Designing a minibinder against a DUF2187 domain-containing protein

The target was a DUF2187 domain-containing protein from Secundilactobacillus.

Target sequence: MQKFQQGELVRYESAEELQGPVIGKVIQVLQSNVVIEVLNFYFKDRQRVSELNFVITACPTELKSLRVINYGN

Starting binder sequence: MSKLERAMELLREEARKVAREEGGEARVIVLELFDGPERIVELTLRIRKDGKVRRYMFSVKYNVYSPRLSPAKLVGKEEYDASEEEEEQ

Modelled complex:
């Protein structure tokens, strides 16, 4: 089972909550859950993300670690 | 050449094809997801043209213990008005 740390970038995916994946930052690790701040999301989910105030409490099984490799024009 | 570099080449090739056909202002973000020995390399291409934003997401998967890579696949696509993006973010 992967452990998460505060400040870590993660991908969150849950078909019941959102239509697309979310890129978030871990802001708090709890005993059974991980609290993340939403940084990027599918545009179709914009209203739902706003209703959540850009914060999601996720199960660890809904998260994967990631790294940013590149971006540009 | 590493598997990650090979995956990025496959993904950039797909992104260039779309960017040439679409035109407009293009931006690219590449992420690597970790799931034990499995890796998913995702490229998001964002094209802004004529007041619209189109986003294309491609992926290549590989296992660190295998020499094979999956082909690049389109796994997501989205279109919306650019003005709404500024209001929502």
């Amino acid at each position: 089972m992967q452990k998460f740390q505060q400040g870590e970038l993660v991908r969150y995916e849950s078909a019941e909550e959102l239509q697309g994946p979310v890129i978030g930052k871990v802001i708090q690790v709890l005993q059974s859950n991980v609290v993340i701040e939403v940084l990027n999301f599918y545009f179709k989910d914009r209203q739902r993300v706003s209703e959540l105030n850009f914060v999601i409490t996720a199960c660890p099984t809904e998260l994967k670690s990631l790294r940013v490799i590149n971006y540009g024009n | 050449m590493s598997k990650l570099e090979r995956a990025m080449e496959l993904l950039r090739e797909e992104a260039r094809k779309v960017a040439r056909e679409e035109g407009g202002e293009a931006r690219v973000i590449v992420l690597e997801l970790f799931d034990g020995p499995e890796r998913i390399v995702e490229l998001t291409l964002r094209i802004r043209k004529d007041g619209k934003v189109r986003r294309y997401m491609f992926s290549v998967k590989y296992n660190v213990y295998s020499p094979r890579l999956s082909p690049a696949k389109l796994v997501g696509k989205e279109e919306y008005d650019a003005s709404e993006e500024e209001e929502e973010q």

All structures and binding effects described here, however plausible, were computed and not measured.

The first candidate combined Val28Met, Val30Ile and Glu78Asp, and was predicted to perform far worse than the starting binder, which remained the parent sequence. In the binder's first strand, residue 28 lost its backbone hydrogen bond to target Gly72, while Ile30 kept those to target Ile69 and Asn70. In the fourth strand, Asp78 still bonded to the target's Phe43 backbone but no longer reached Lys44 or packed against Tyr42 and Phe43. Two separate anchors appeared to have loosened.

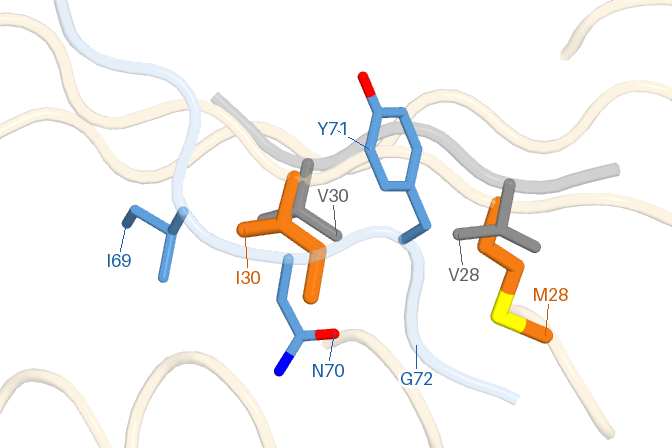
Val30Ile and Val28Met beside target Ile69 to Gly72, with old side chains gray, new ones orange and target residues blue. Each close-up shows one of several predicted models, with close polar atoms joined by dashes; the description keeps to bonds found in a majority of the models.

With Glu78Ile, Tyr80Leu and Glu84Asp in place, the binder was predicted to underperform the parent sequence badly, and no reliable complex emerged. All three original residues had packed around target Phe43. Isoleucine cannot make the side-chain hydrogen bonds of Glu78, and leucine lacks the ring of Tyr80, so this patch may have lost too much at once.

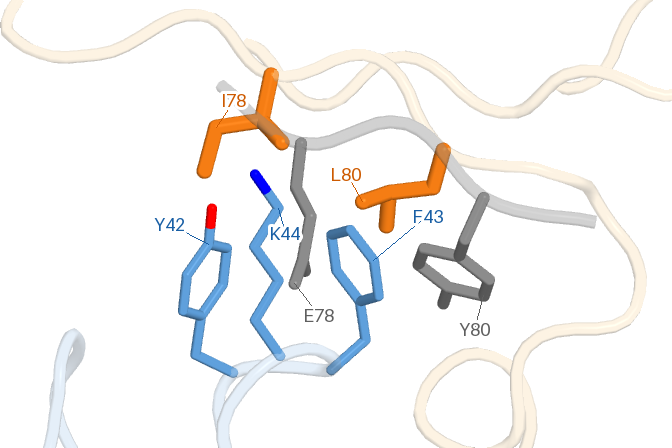
Glu78Ile and Tyr80Leu near target Tyr42, Phe43 and Lys44.

The form carrying Val30Ile, Leu31Ile and Glu84Asp was predicted to perform better, and became the parent sequence. Ile30 preserved the valine's contacts. Ile31 kept target Val68 but lost Ile23 in this model, and Asp84, in the second helix, stayed against target Phe43 without the salt bridge to Arg46. These contacts did not explain the gain. Isoleucine's beta-branched side chain suits strands and may have steadied this one, but no single edit could be credited.

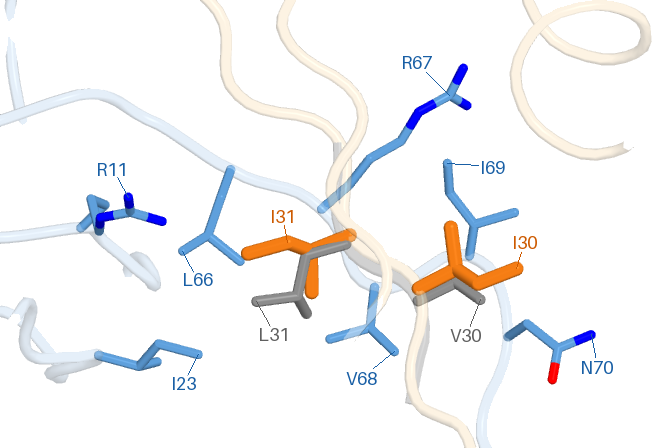
Leu31Ile and Val30Ile beside target Ile23 and Leu66 to Asn70.

Given Ile30Arg, Glu32Asp and Phe34His, the binder was expected to bind far worse, and could not be placed with confidence. The original residues had paired their backbone with the target strand running from Ser65 to Asn70, and Glu32 had formed a salt bridge with target Arg67. Making two hydrophobic side chains polar while shortening the acid probably undermined that pairing.

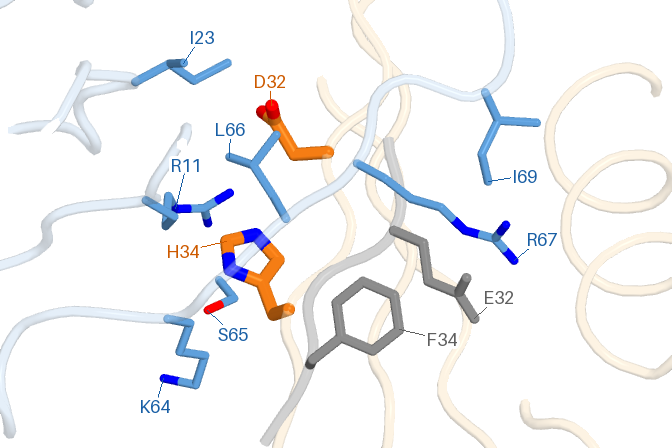
Phe34His and Glu32Asp, laid onto the parent's pose, near target Lys64 to Arg67 and Ile69.

With Arg27Phe, Glu42Val and Glu88Ala, the binder likely ranked far below the parent sequence, its position on the target uncertain. Binder Arg27 had only grazed the target's tail, but Glu42, in the second strand, had formed a salt bridge with target Arg11, and Glu88, in a loop, another with target Arg46. Removing both acids was a plausible cause, though their shares could not be separated.

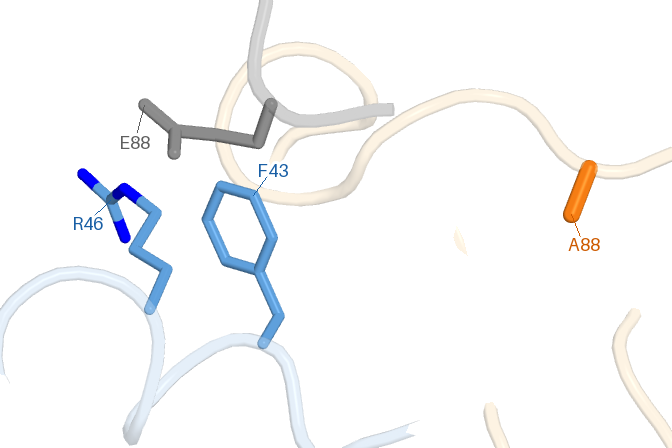
Glu88Ala, laid onto the parent's pose, near target Phe43 and Arg46.

The computation placed Ile30Asn far below the parent sequence, with no dependable binding arrangement. Ile30 had both hydrogen-bonded and packed against target Ile69 and Asn70. Asparagine offers the same backbone groups, but it is polar and less suited to strands. The pairing therefore seemed to depend on a hydrophobic, strand-favoring side chain here.

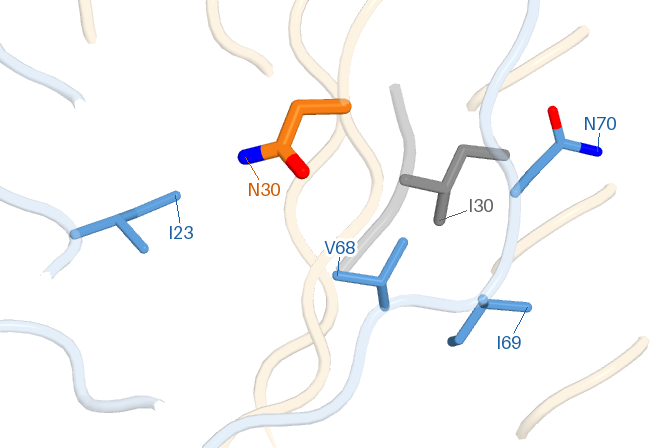
Ile30Asn, laid onto the parent's pose, near target Val68, Ile69 and Asn70.

The Leu69Ile variant was predicted to perform on par with the parent sequence and was not kept. This binder loop position made no lasting target contact with either side chain, so exchanging similar residues presumably left the interface undisturbed.

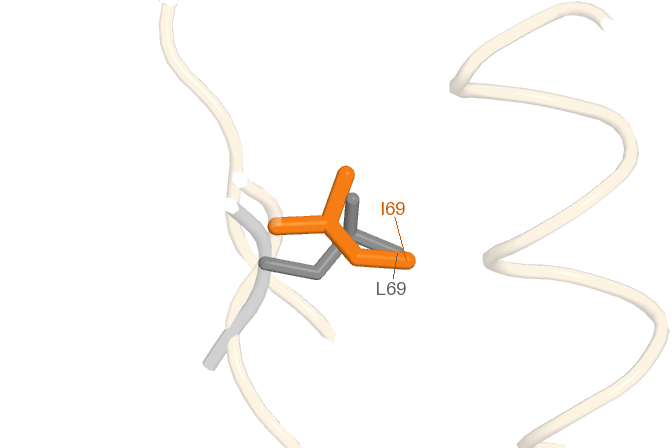
Leu69Ile in the binder, with no target residue close enough to be drawn.

With Glu78Asp alone, the binder was predicted to underperform the parent sequence. Asp78 still packed against target Tyr42 and Phe43 and bonded to the Phe43 backbone, but the bond to the Lys44 backbone disappeared. Since the charge was unchanged, the likely problem was reach, aspartate being one carbon shorter.

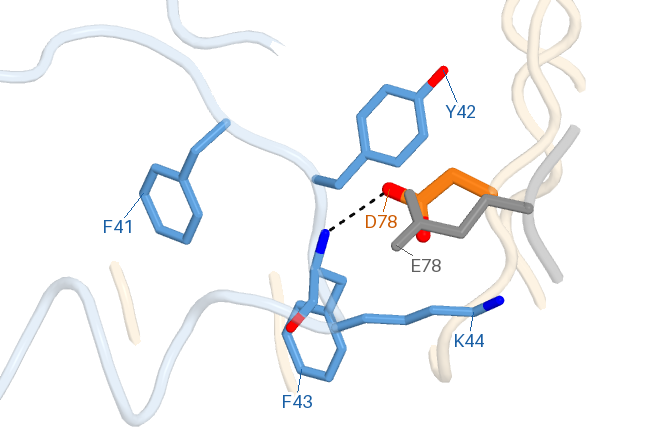
Glu78Asp beside target Phe41 to Lys44.

The form with Leu33Phe, Arg55Met and Glu78Leu performed far worse in the prediction, which settled on no trustworthy complex. In the binder's first strand, Leu33 had lain against target Arg11, Lys64 and Leu66, where a ring might crowd. Arg55, in the third strand, had only brushed target Asn40 to Phe43. Leucine at 78 removed the carboxylate that bonded to the target backbone, a likely contributor.

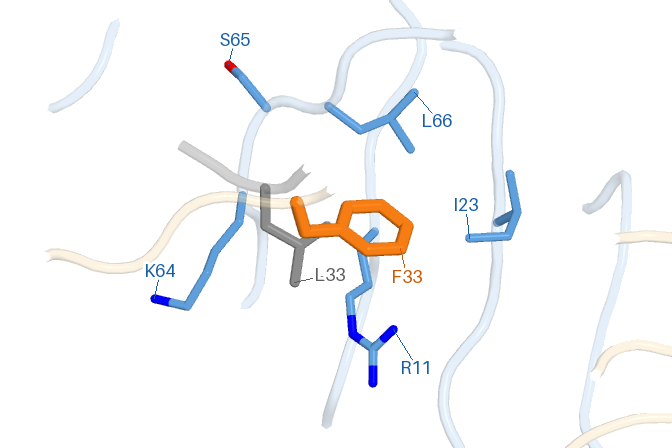
Leu33Phe near target Arg11, Ile23 and Lys64 to Leu66.

Given Glu88Asp, the binder was expected to bind about as well as the parent sequence, which stayed unchanged. Glu88 had packed against target Phe43 and Arg46 and formed a salt bridge with the latter, whereas Asp88 scarcely reached either. That bridge, near the binder's end, apparently contributed little.

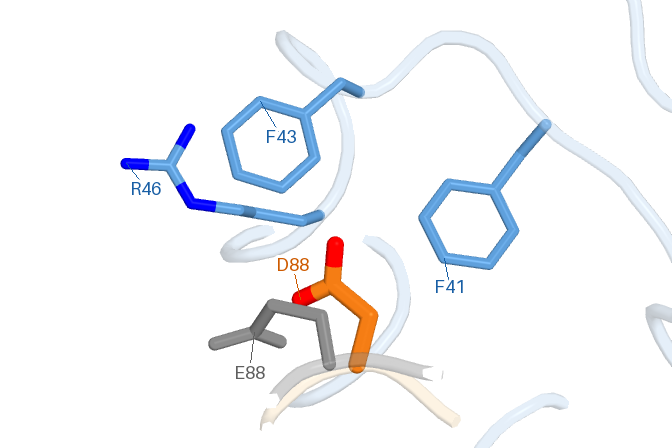
Glu88Asp near target Phe41, Phe43 and Arg46.

With Leu4Trp, the binder likely ranked below the parent sequence. Both side chains packed from the first helix against target Ile69, so the contacts alone gave no explanation. The larger ring found no new partner and may have fitted less comfortably.

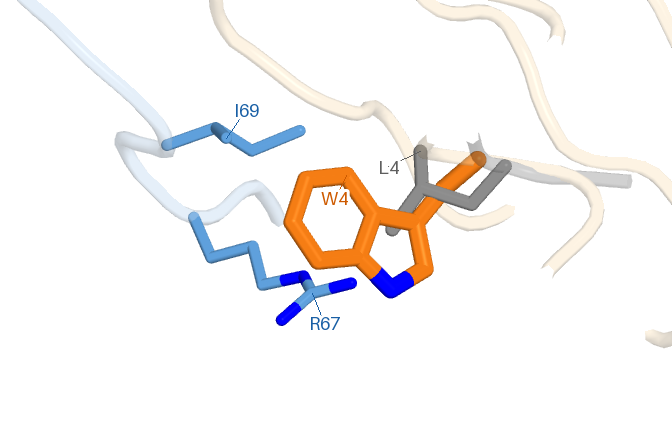
Leu4Trp near target Arg67 and Ile69.

Modelling placed Glu78Lys below the parent sequence. Lys78 still packed against target Tyr42, but lost the packing on Phe43 and the hydrogen bonds to the Phe43 and Lys44 backbone. A carboxylate can accept bonds from backbone NH groups, which lysine's charged amine cannot. Together with the aspartate result, this suggested that the site needed both glutamate's chemistry and its length.

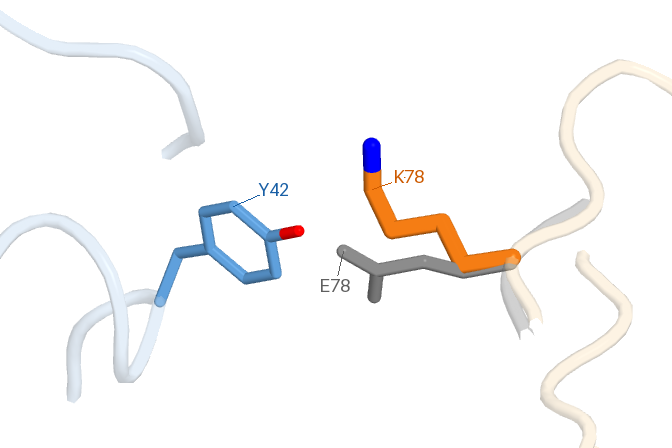
Glu78Lys near target Tyr42, with the old binder laid onto the new pose.

The Leu33Ile variant was predicted to perform better and became the parent sequence. Ile33 kept the packing against target Arg11 and Lys64 and gave up Leu66, which binder Ile31 now contacted instead. Beta branching may have favored the strand conformation and let the neighboring side chains settle more snugly.

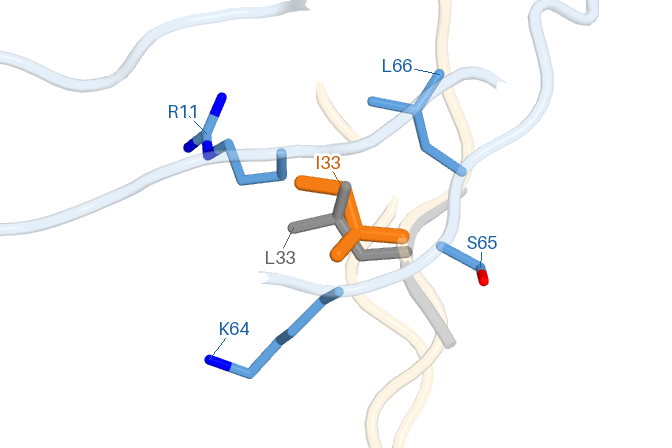
Leu33Ile beside target Arg11 and Lys64 to Leu66.

With Glu42Pro in place, the binder was predicted to fall far short of the parent sequence, and no convincing complex formed in the model. The edit removed the acid that paired with target Arg11. Proline also lacks a backbone NH and disrupts sheets, so damage to the binder's fold could have mattered as much as the lost charge.

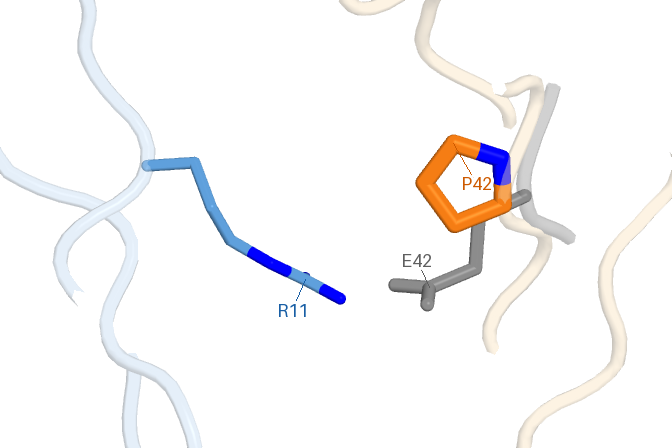
Glu42Pro, laid onto the parent's pose, near target Arg11.

The form combining Met8Leu, Tyr80Leu and Asp84Glu was predicted to perform far worse than the parent sequence. Leu8, in the first helix, still met target Ile69, and residues 80 and 84 still met target Phe43, but the backbone hydrogen bond that Asp84 had been making to target Arg46 was gone. Binder Glu78 and Glu85 also lost their packing on Phe43, and Ile31 lost the contact it had regained with target Ile23. The edits seemed collectively to loosen the fit, especially around Phe43.

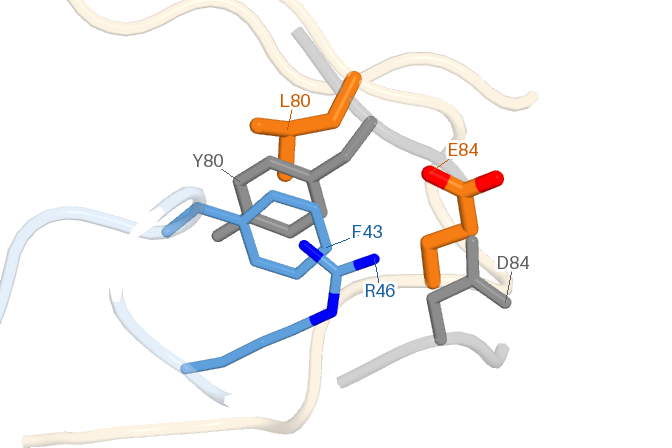
Asp84Glu and Tyr80Leu near target Phe43 and Arg46.

Given Val28Met, Ile31Thr and Asp84Trp, the binder was expected to bind worse than the parent sequence. Met28 kept the backbone bond to target Gly72 this time. The smaller, polar Thr31 retained target Val68 but lost Ile23 and Leu66. Trp84 packed against target Phe41, Phe43 and Arg46, but the hydrogen bond to Arg46 vanished, as did binder Glu85's contact with Phe43. The added aromatic surface apparently did not offset these losses.

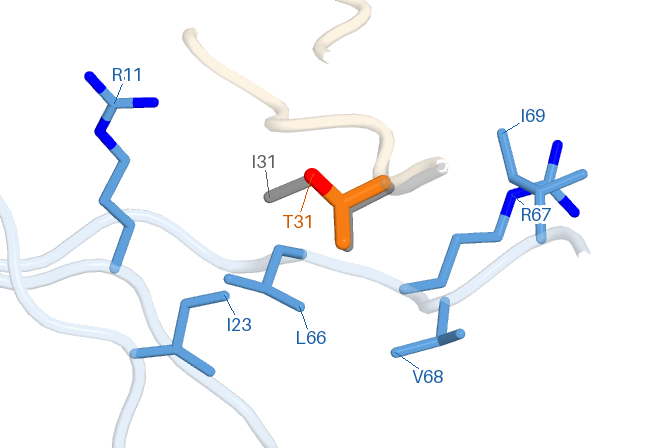
Ile31Thr near target Ile23, Leu66 and Val68.

The best design thus carried Val30Ile, Leu31Ile, Leu33Ile and Glu84Asp. It was predicted to bind far better than the starting binder, with a confidently modelled interface.

Final binder sequence: MSKLERAMELLREEARKVAREEGGEARVIIIEIFDGPERIVELTLRIRKDGKVRRYMFSVKYNVYSPRLSPAKLVGKEEYDASDEEEEQ

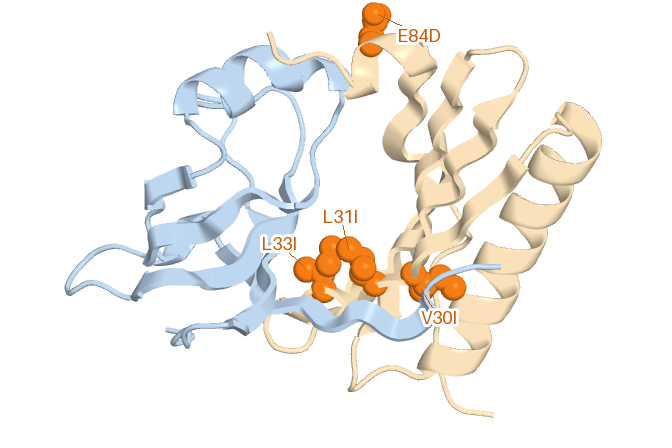
The final complex, with the target pale blue, the binder pale orange and the side chains that differ from the start as orange spheres.

The predictions favored a binder that held this target in two places. One was a strand, binder residues 28 to 34, paired through its backbone with target Ser65 to Gly72. Hydrophobic, beta-branched side chains suited it, with isoleucine at 30, 31 and 33 in the best design. Phe34 covered target Ser65 to Arg67, Leu4 and Met8 covered target Ile69, and binder Glu32 and Glu42 met target Arg67 and Arg11, respectively. The other was the patch around target Phe43, where glutamate at binder position 78 reached the backbone, with Tyr80, Asp84 and Glu85 packed alongside.

The predictions argued against a polar residue at binder position 30, proline at 42, tryptophan at 4, and a shorter or positive side chain at 78. Edits at 32, 34 and 80 were tested only in groups, so the case for preserving those residues was less direct. Positions 69 and 88 tolerated conservative exchanges.